A binder to this HTH cro/C1-type domain-containing protein must reconcile different kinds of chemistry within one site. The target's helices present aliphatic and aromatic side chains, its N-terminal loop offers backbone groups for hydrogen bonding, and glutamates lie among both. The problem is to cover the nonpolar surface without leaving the neighbouring polar groups stripped of water and short of partners.

The target sequence is: MEALTGGRLTLGETIQAIRQCDEIKQSDFAKKLGVSKSYLCDLEKNRKEVSLKKAVEFAKILEYSEEFFVQLALEDMFERQGLHFELKVSKAA

The starting binder is a 121-residue nanobody: QVQLVESGGGLVQAGGSLRLSCAASGFTFSVWRMEWYRQAPGKEREGLADIFSNGHGTRYADSVKGRFTISRDNAKNTVYLQMNSLKPEDTAVYYCNVITVEKPEPRTDYWGQGTQVTVSA

Predicted structure:
């Protein structure tokens, strides 16, 4: 039985959309990110928990906001624990 | 410019059916999950259904499960909501929604203007 996300984007869903918008094969995108193809496949399907350092690294490589990727990774971690929080991440001043 | 335009609303008797459409433009429709919401006067907006970018994953709120069906046609940049066995409680403005990620801004939440559905007893 499937439940609604309540409008939440996963990190994997976001990374998959970025790859597909640029029409890049999974194998080539995995090389760009410095990971194996199997890691990327699991990541895109939200079967792999991504560390905060990896989230920052991916954001830098893809030229996206580090705060946003960290926010997505944290929300994914909360969701894996059954916690449904809306998070906002900012860099310290 | 991202645009979401709902259509297909109207007046229908209880037990009837309607099919809503949401025409999308201004973004790469085929890569993003699409959602339907509704809002009745004086109530909070309620999420109803979503559909994954490839059209094979769908999720439903308990209030509409078994009666509503979400679908999409990526060739036409359109998402649909088939509403069957309508009840007066389904009376609301229906909205489609997408959240996208665009450079340089991280995330934008887009809404259509809505289409009114009125279900008479």
């Amino acid at each position: 039985m499937e439940a609604l996300t309540g409008g939440r984007l996963t990190l994997g869903e976001t990374i998959q959309a970025i790859r597909q918008c640029d029409e890049i094969k999974q194998s080539d995108f995995a090389k760009k990110l410095g990971v194996s193809k199997s890691y990327l496949c699991d990541l895109e399907k939200n079967r792999k928990e991504v560390s905060l350092k990896k989230a920052v690294e991916f954001a830098k490589i893809l030229e996206y906001s580090e705060e946003f990727f960290v926010q997505l990774a944290l929300e994914d971690m909360f969701e894996r624990q059954g916690l449904h929080f809306e998070l906002k991440v900012s860099k310290a001043a | 410019q991202v645009q979401l335009v709902e259509s297909g609303g109207g007046l229908v008797q209880a037990g009837g059916s309607l099919r809503l459409s949401c025409a999308a433009s201004g973004f790469t429709f085929s890569v993003w999950r699409m959602e339907w919401y509704r809002q009745a006067p004086g109530k909070e907006r309620e999420g109803l259904a979503d559909i994954f970018s490839n059209g094979h994953g769908t999720r439903y709120a308990d209030s509409v499960k078994g009666r509503f069906t979400i679908s999409r046609d990526n060739a036409k940049n359109t998402v649909y909501l088939q509403m069957n066995s309508l009840k007066p409680e389904d009376t609301a403005v229906y909205y489609c929604n997408v959240i996208t990620v665009e450079k340089p801004e991280p995330r934008t939440d887009y809404w259509g203007q809505g289409t009114q559905v009125t279900v008479s007893a």

All structures and effects on binding described here are computed predictions rather than measurements. Numbering runs sequentially along each chain, without an antibody scheme, and residues belong to the nanobody unless assigned to the target.

In the starting model, CDR1 lies against target Ala17, Gln20 and Cys21, CDR2 meets the target's N-terminal loop, and CDR3 reaches target Glu63, Tyr64 and Phe68. Each step makes replacements in the best design so far, called the template, and is judged against it.

## Step 1: p.Val101Ser

If the binder undergoes p.Val101Ser, its complex with the target is predicted to form less readily. Val101 in CDR3 rests against target Thr14, Tyr64 and Phe68, a largely nonpolar patch that a small, polar serine probably covers poorly. The variant cannot be placed reliably on the target and is set aside.

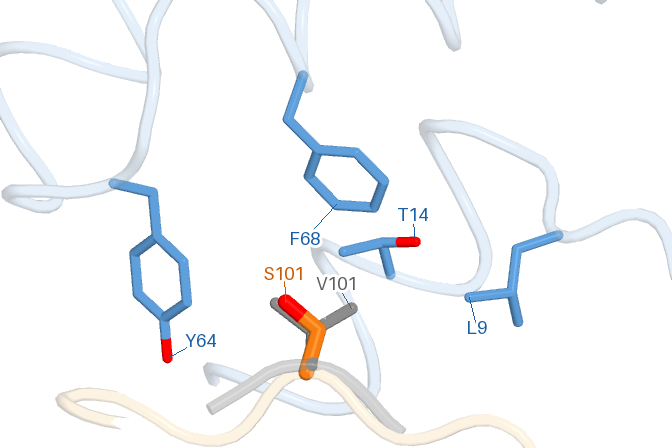
The p.Val101Ser variant overlaid on the template's pose near target Leu9, Thr14, Tyr64 and Phe68, with the old side chain gray, the new one orange and target residues blue. The close-ups each come from a single predicted structure, whose polar contacts are dashed; the text follows the consensus of the predictions, so the two can differ.

## Step 2: p.Gly47Met, p.Val101Ser and p.Glu102Ile

Per the model, combining p.Gly47Met, p.Val101Ser and p.Glu102Ile probably lowers affinity, so the template stands. Framework Gly47 only grazes target Leu4, and Glu102 has no lasting contact. No dependable binding mode emerges; the serine could account for this alone, leaving its companions' effects unknown.

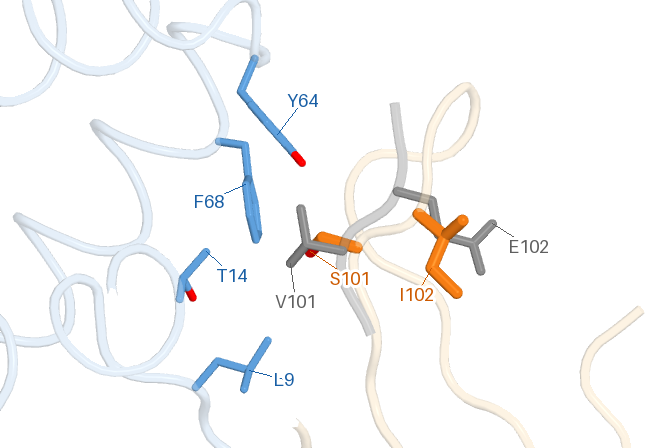
The p.Val101Ser and p.Glu102Ile replacements overlaid on the template's pose near target Thr14, Tyr64 and Phe68.

## Step 3: p.Lys103Phe

The p.Lys103Phe variant is a weaker predicted binder than the template and is dropped. Lys103 in CDR3 forms a salt bridge with target Glu63, hydrogen-bonds to the backbone of target Leu62 and lies along target Tyr64. Phenylalanine can supply neither polar interaction, a plausible cause, although the variant's placement is uncertain.

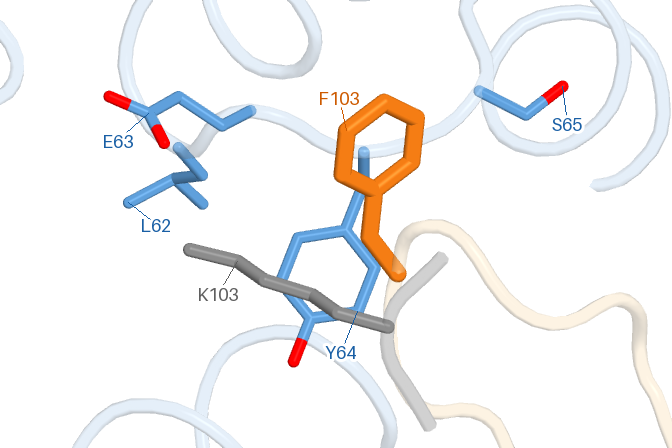
The p.Lys103Phe variant overlaid on the template's pose near target Leu62, Glu63 and Tyr64.

## Step 4: p.Lys103Gln and p.Pro106Glu

Predicted affinity for the variant with p.Lys103Gln and p.Pro106Glu goes down. Glutamine lacks the charge that pairs with target Glu63, while glutamate puts an acid where Pro106 touches target Phe68. Either could be costly, and there is no reliable structure to consult. The starting design remains the template.

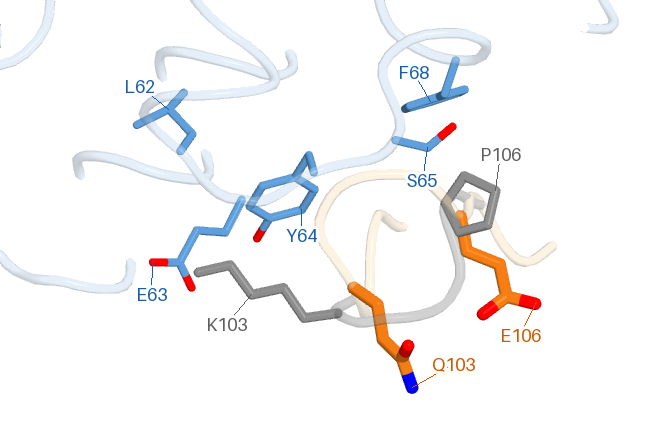
The p.Lys103Gln and p.Pro106Glu replacements overlaid on the template's pose near target Glu63, Tyr64 and Phe68.

## Step 5: p.Arg107Pro

The p.Arg107Pro variant is expected to show stronger binding than the template, and succeeds it. Both residues lie against target Phe68, and Val101 loses its contact with target Thr14, so added contacts do not explain the gain. Proline may restrain CDR3 while offering the aromatic ring a compact, uncharged surface.

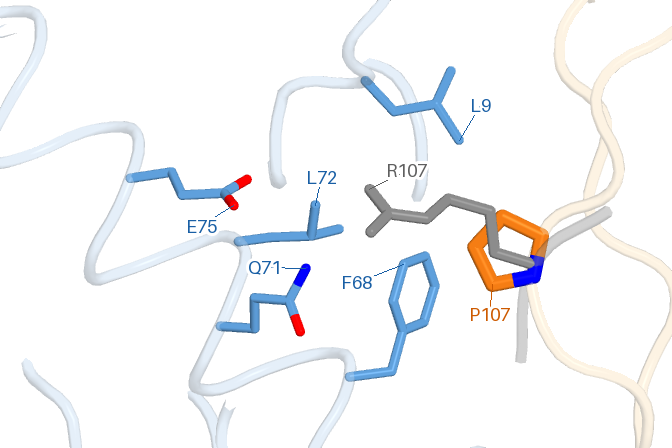
The p.Arg107Pro replacement beside target Phe68, Gln71 and Leu72.

## Step 6: p.Ser30Arg

The p.Ser30Arg variant shows better modelled binding and is carried forward. Ser30 in CDR1 has no stable partner, whereas arginine forms a salt bridge with target Glu23 and a hydrogen bond to the backbone of target Gln20. Its length and positive charge appear to recruit polar groups beyond serine's reach.

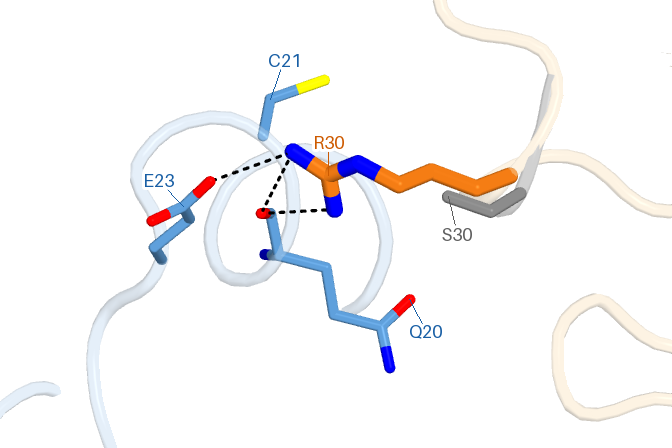
The p.Ser30Arg replacement beside target Gln20, Cys21 and Glu23.

## Step 7: p.Thr100Ile

If the binder undergoes p.Thr100Ile, the complex is predicted to form about as readily. Neither side chain engages the target consistently, which may be why the added hydrophobicity matters little at this CDR3 position. The template keeps Thr100.

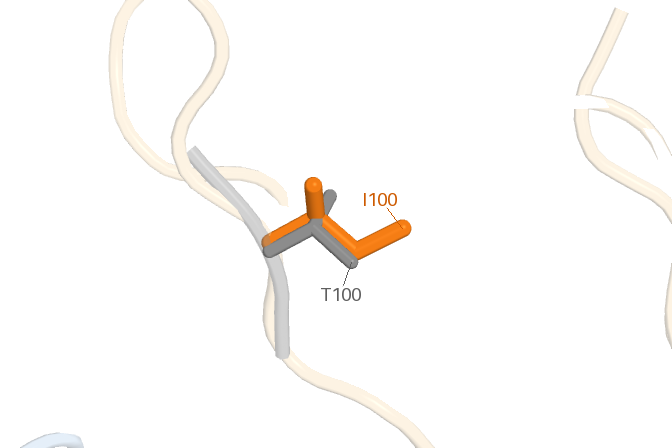
The p.Thr100Ile replacement, with no target residue near enough to draw.

## Step 8: p.Val101Leu

Per the model, p.Val101Leu probably lowers affinity for the target. Leucine meets target Tyr64 and Phe68 just as valine does, so the contacts leave the decline unexplained. The longer side chain may fit awkwardly in the loop as it stands, and the template is unchanged.

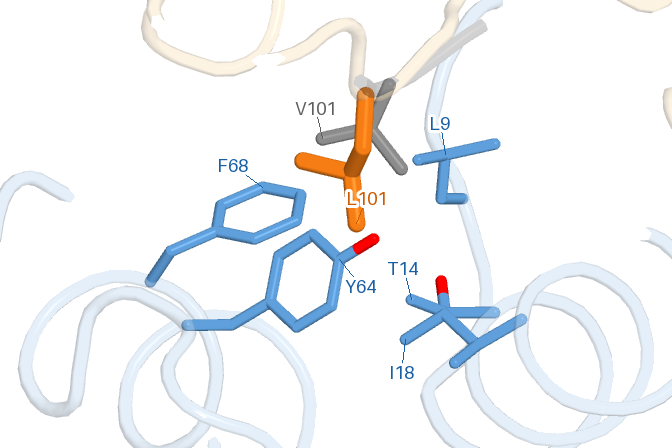
The p.Val101Leu replacement beside target Thr14, Ile18, Tyr64 and Phe68.

## Step 9: p.Thr28Gln

The p.Thr28Gln variant is computed to be a weaker binder than the template and is discarded. This CDR1 position touches target Cys21 with either residue. One possible explanation is that flexible glutamine gives up more freedom than threonine to make the same contact.

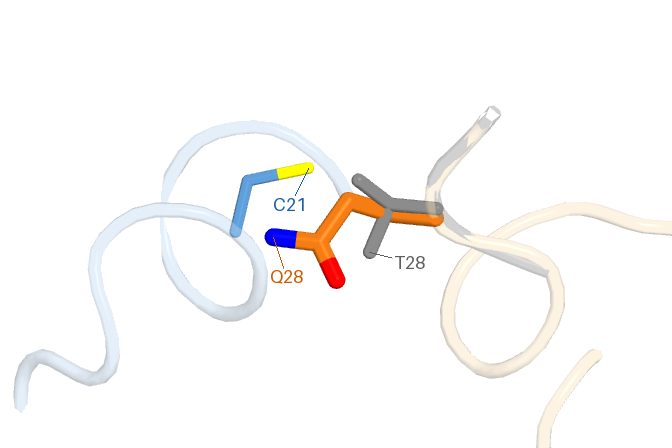
The p.Thr28Gln replacement beside target Cys21.

## Step 10: p.Val101Ser

Predicted affinity for p.Val101Ser, now made alongside Arg30 and Pro107, goes down sharply. Serine keeps the contact with target Phe68 but loses target Tyr64, and Arg59 parts from target Glu2. This suggests that the aromatic pair needs nonpolar bulk against it. The replacement is not kept.

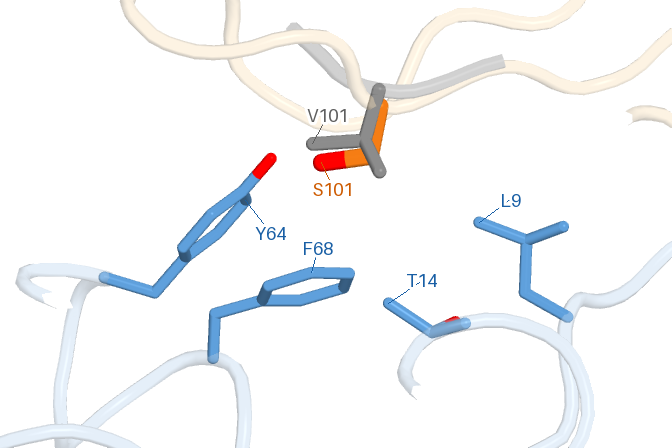
The p.Val101Ser replacement beside target Leu9, Thr14, Tyr64 and Phe68.

## Step 11: p.Pro107Tyr

The p.Pro107Tyr variant is expected to show weaker binding than the template, so proline stays. Tyrosine still lies against target Phe68. Since arginine, proline and tyrosine all reach that ring, proline's advantage more likely comes from its compactness or its constrained backbone.

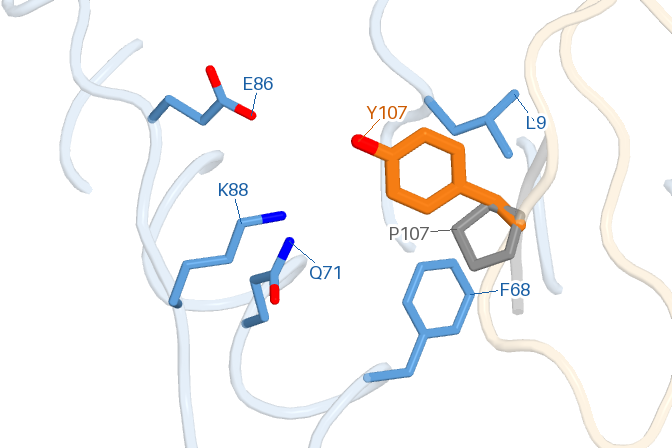
The p.Pro107Tyr replacement beside target Leu9, Phe68 and Gln71.

## Step 12: p.Asp50Val

The p.Asp50Val variant shows poorer predicted binding and is not adopted. Valine preserves this CDR2 position's contact with target Leu4 and adds target Thr5, but Arg59 loses both its contact with target Glu2 and its hydrogen bond to the backbone of target Ala3. Aspartate's charge may help orient Arg59 toward the target's loop.

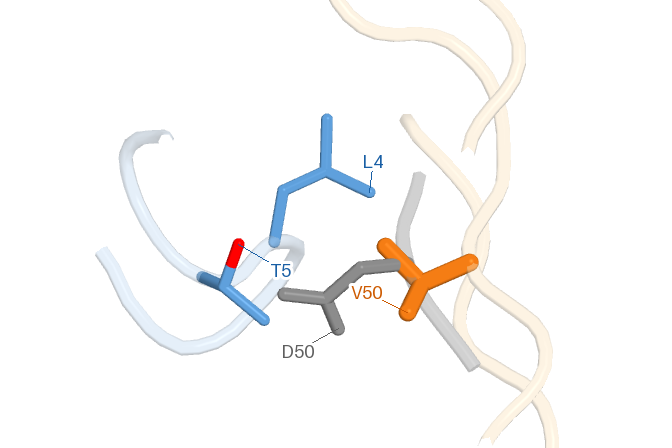
The p.Asp50Val replacement beside target Leu4 and Thr5.

## Step 13: p.Leu48Ile and p.Ser53Pro

If the binder undergoes p.Leu48Ile and p.Ser53Pro, the complex is predicted to form more readily, and both enter the template. Framework position 48 brushes target Leu4 before and after, while position 53 in CDR2 gives up marginal contact with target Gln20 and Gln16. These contacts do not account for the improvement, and neither replacement can be credited separately.

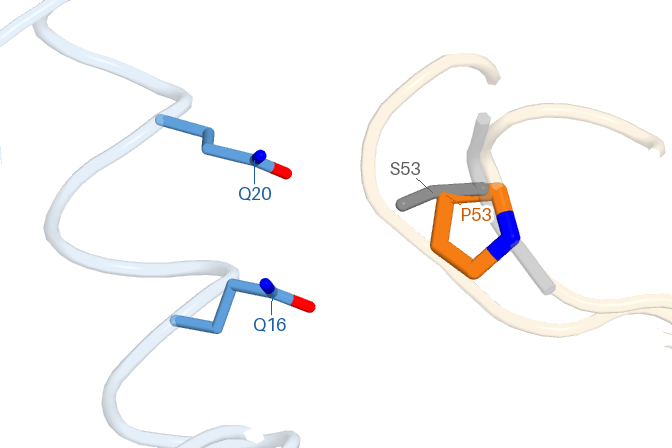
The p.Ser53Pro replacement beside target Gln16 and Gln20.

## Step 14: p.Val101Leu, p.Pro104Gly and p.Asp109Ser

Per the model, combining p.Val101Leu, p.Pro104Gly and p.Asp109Ser probably boosts affinity, and all three are retained. Leu101 keeps target Phe68 but exchanges target Tyr64 for target Thr14 and Phe69. Positions 104 and 109 still make no persistent contact.

Elsewhere, Arg30 gains a hydrogen bond to the backbone of target Cys21, Trp32 meets target Thr14, and Pro106 settles against target Phe68, although Lys103 loses its bond to target Leu62. Because leucine alone is unfavorable in step 8, its fit seems to depend on context. Glycine might let the loop adjust, but no variant isolates that effect, and the template has also changed since then.

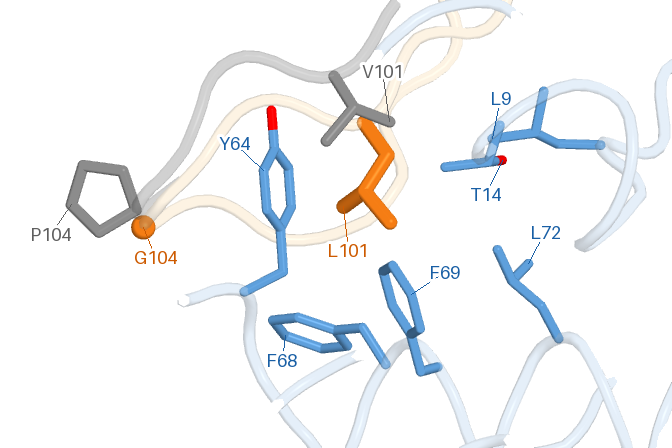
The p.Val101Leu and p.Pro104Gly replacements beside target Thr14, Tyr64, Phe68 and Phe69.

## Step 15: p.Ile99Leu, p.Lys103Arg and p.Glu105Arg

The variant with p.Ile99Leu, p.Lys103Arg and p.Glu105Arg is a far weaker predicted binder than the template and is rejected. Leu99 keeps target Arg8 and Leu9 but loses target Gly7. Arg103 pairs with target Asp22 instead of Glu63 and bonds to the backbone of target Leu62, while position 105 loses a faint contact with target Phe68.

Trp32 and Leu101 also leave target Thr14, and Arg30 loses its bond to target Cys21. The combination may therefore shift the wider interface, with no single replacement identifiable as the cause.

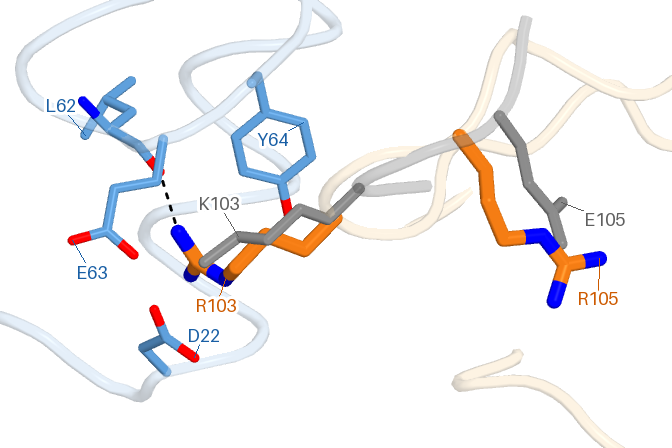
The p.Lys103Arg and p.Glu105Arg replacements beside target Asp22, Leu62, Glu63 and Tyr64.

## Step 16: p.Lys103Tyr

Predicted affinity for the p.Lys103Tyr variant goes down, so lysine remains. Tyrosine still rests on target Glu63 and Tyr64 but cannot form the salt bridge, a likely source of the loss. Pro107 gains contact with target Leu72, while Asp50 and Arg59 separate from target Leu4 and Glu2, respectively.

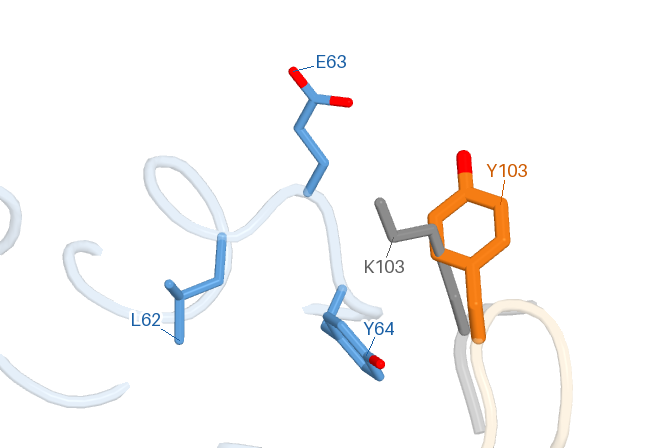
The p.Lys103Tyr replacement beside target Leu62, Glu63 and Tyr64.

## The resulting design and the target's preferences

The best design is that of step 14, which is predicted to bind far better than the start and has a confidently modelled interface. It carries p.Ser30Arg, p.Leu48Ile, p.Ser53Pro, p.Val101Leu, p.Pro104Gly, p.Arg107Pro and p.Asp109Ser.

Its sequence is: QVQLVESGGGLVQAGGSLRLSCAASGFTFRVWRMEWYRQAPGKEREGIADIFPNGHGTRYADSVKGRFTISRDNAKNTVYLQMNSLKPEDTAVYYCNVITLEKGEPPTSYWGQGTQVTVSA

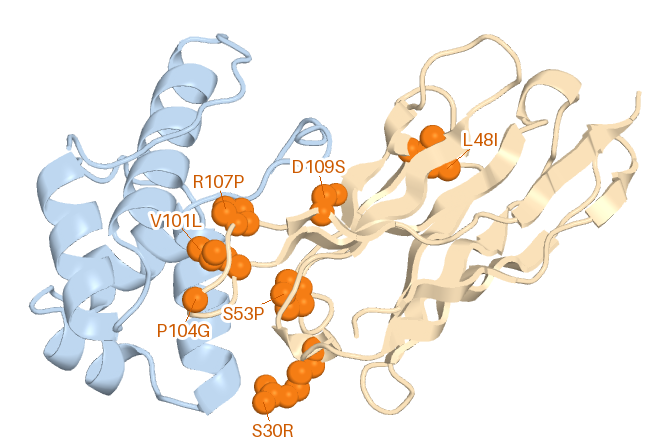
The final complex, with the target pale blue, the binder pale orange and side chains that differ from the start as orange spheres.

The predictions favor nonpolar cover around target Phe68, supplied by prolines at 106 and 107 and an aliphatic residue at 101, valine or leucine according to context. Val31, Trp32 and Ile99 extend that cover over target Leu9 and Ala17, and compact Thr28 suits target Cys21. The target's glutamates are met by positive charges: Arg30 pairs with target Glu23, Arg33 with target Glu13, and Lys103 with target Glu63. Arg33, Tyr37 and Arg59 hydrogen-bond to the backbone of the target's N-terminal loop, though their roles, like those of Val31 and Trp32, rest on modelled contacts alone.

The predictions disfavor serine at 101, uncharged residues at 103, arginine or tyrosine at 107, glutamine at 28 and valine at 50. They also favor preserving existing partnerships, since a new nonpolar contact or salt bridge can accompany weaker modelled binding when other contacts are lost.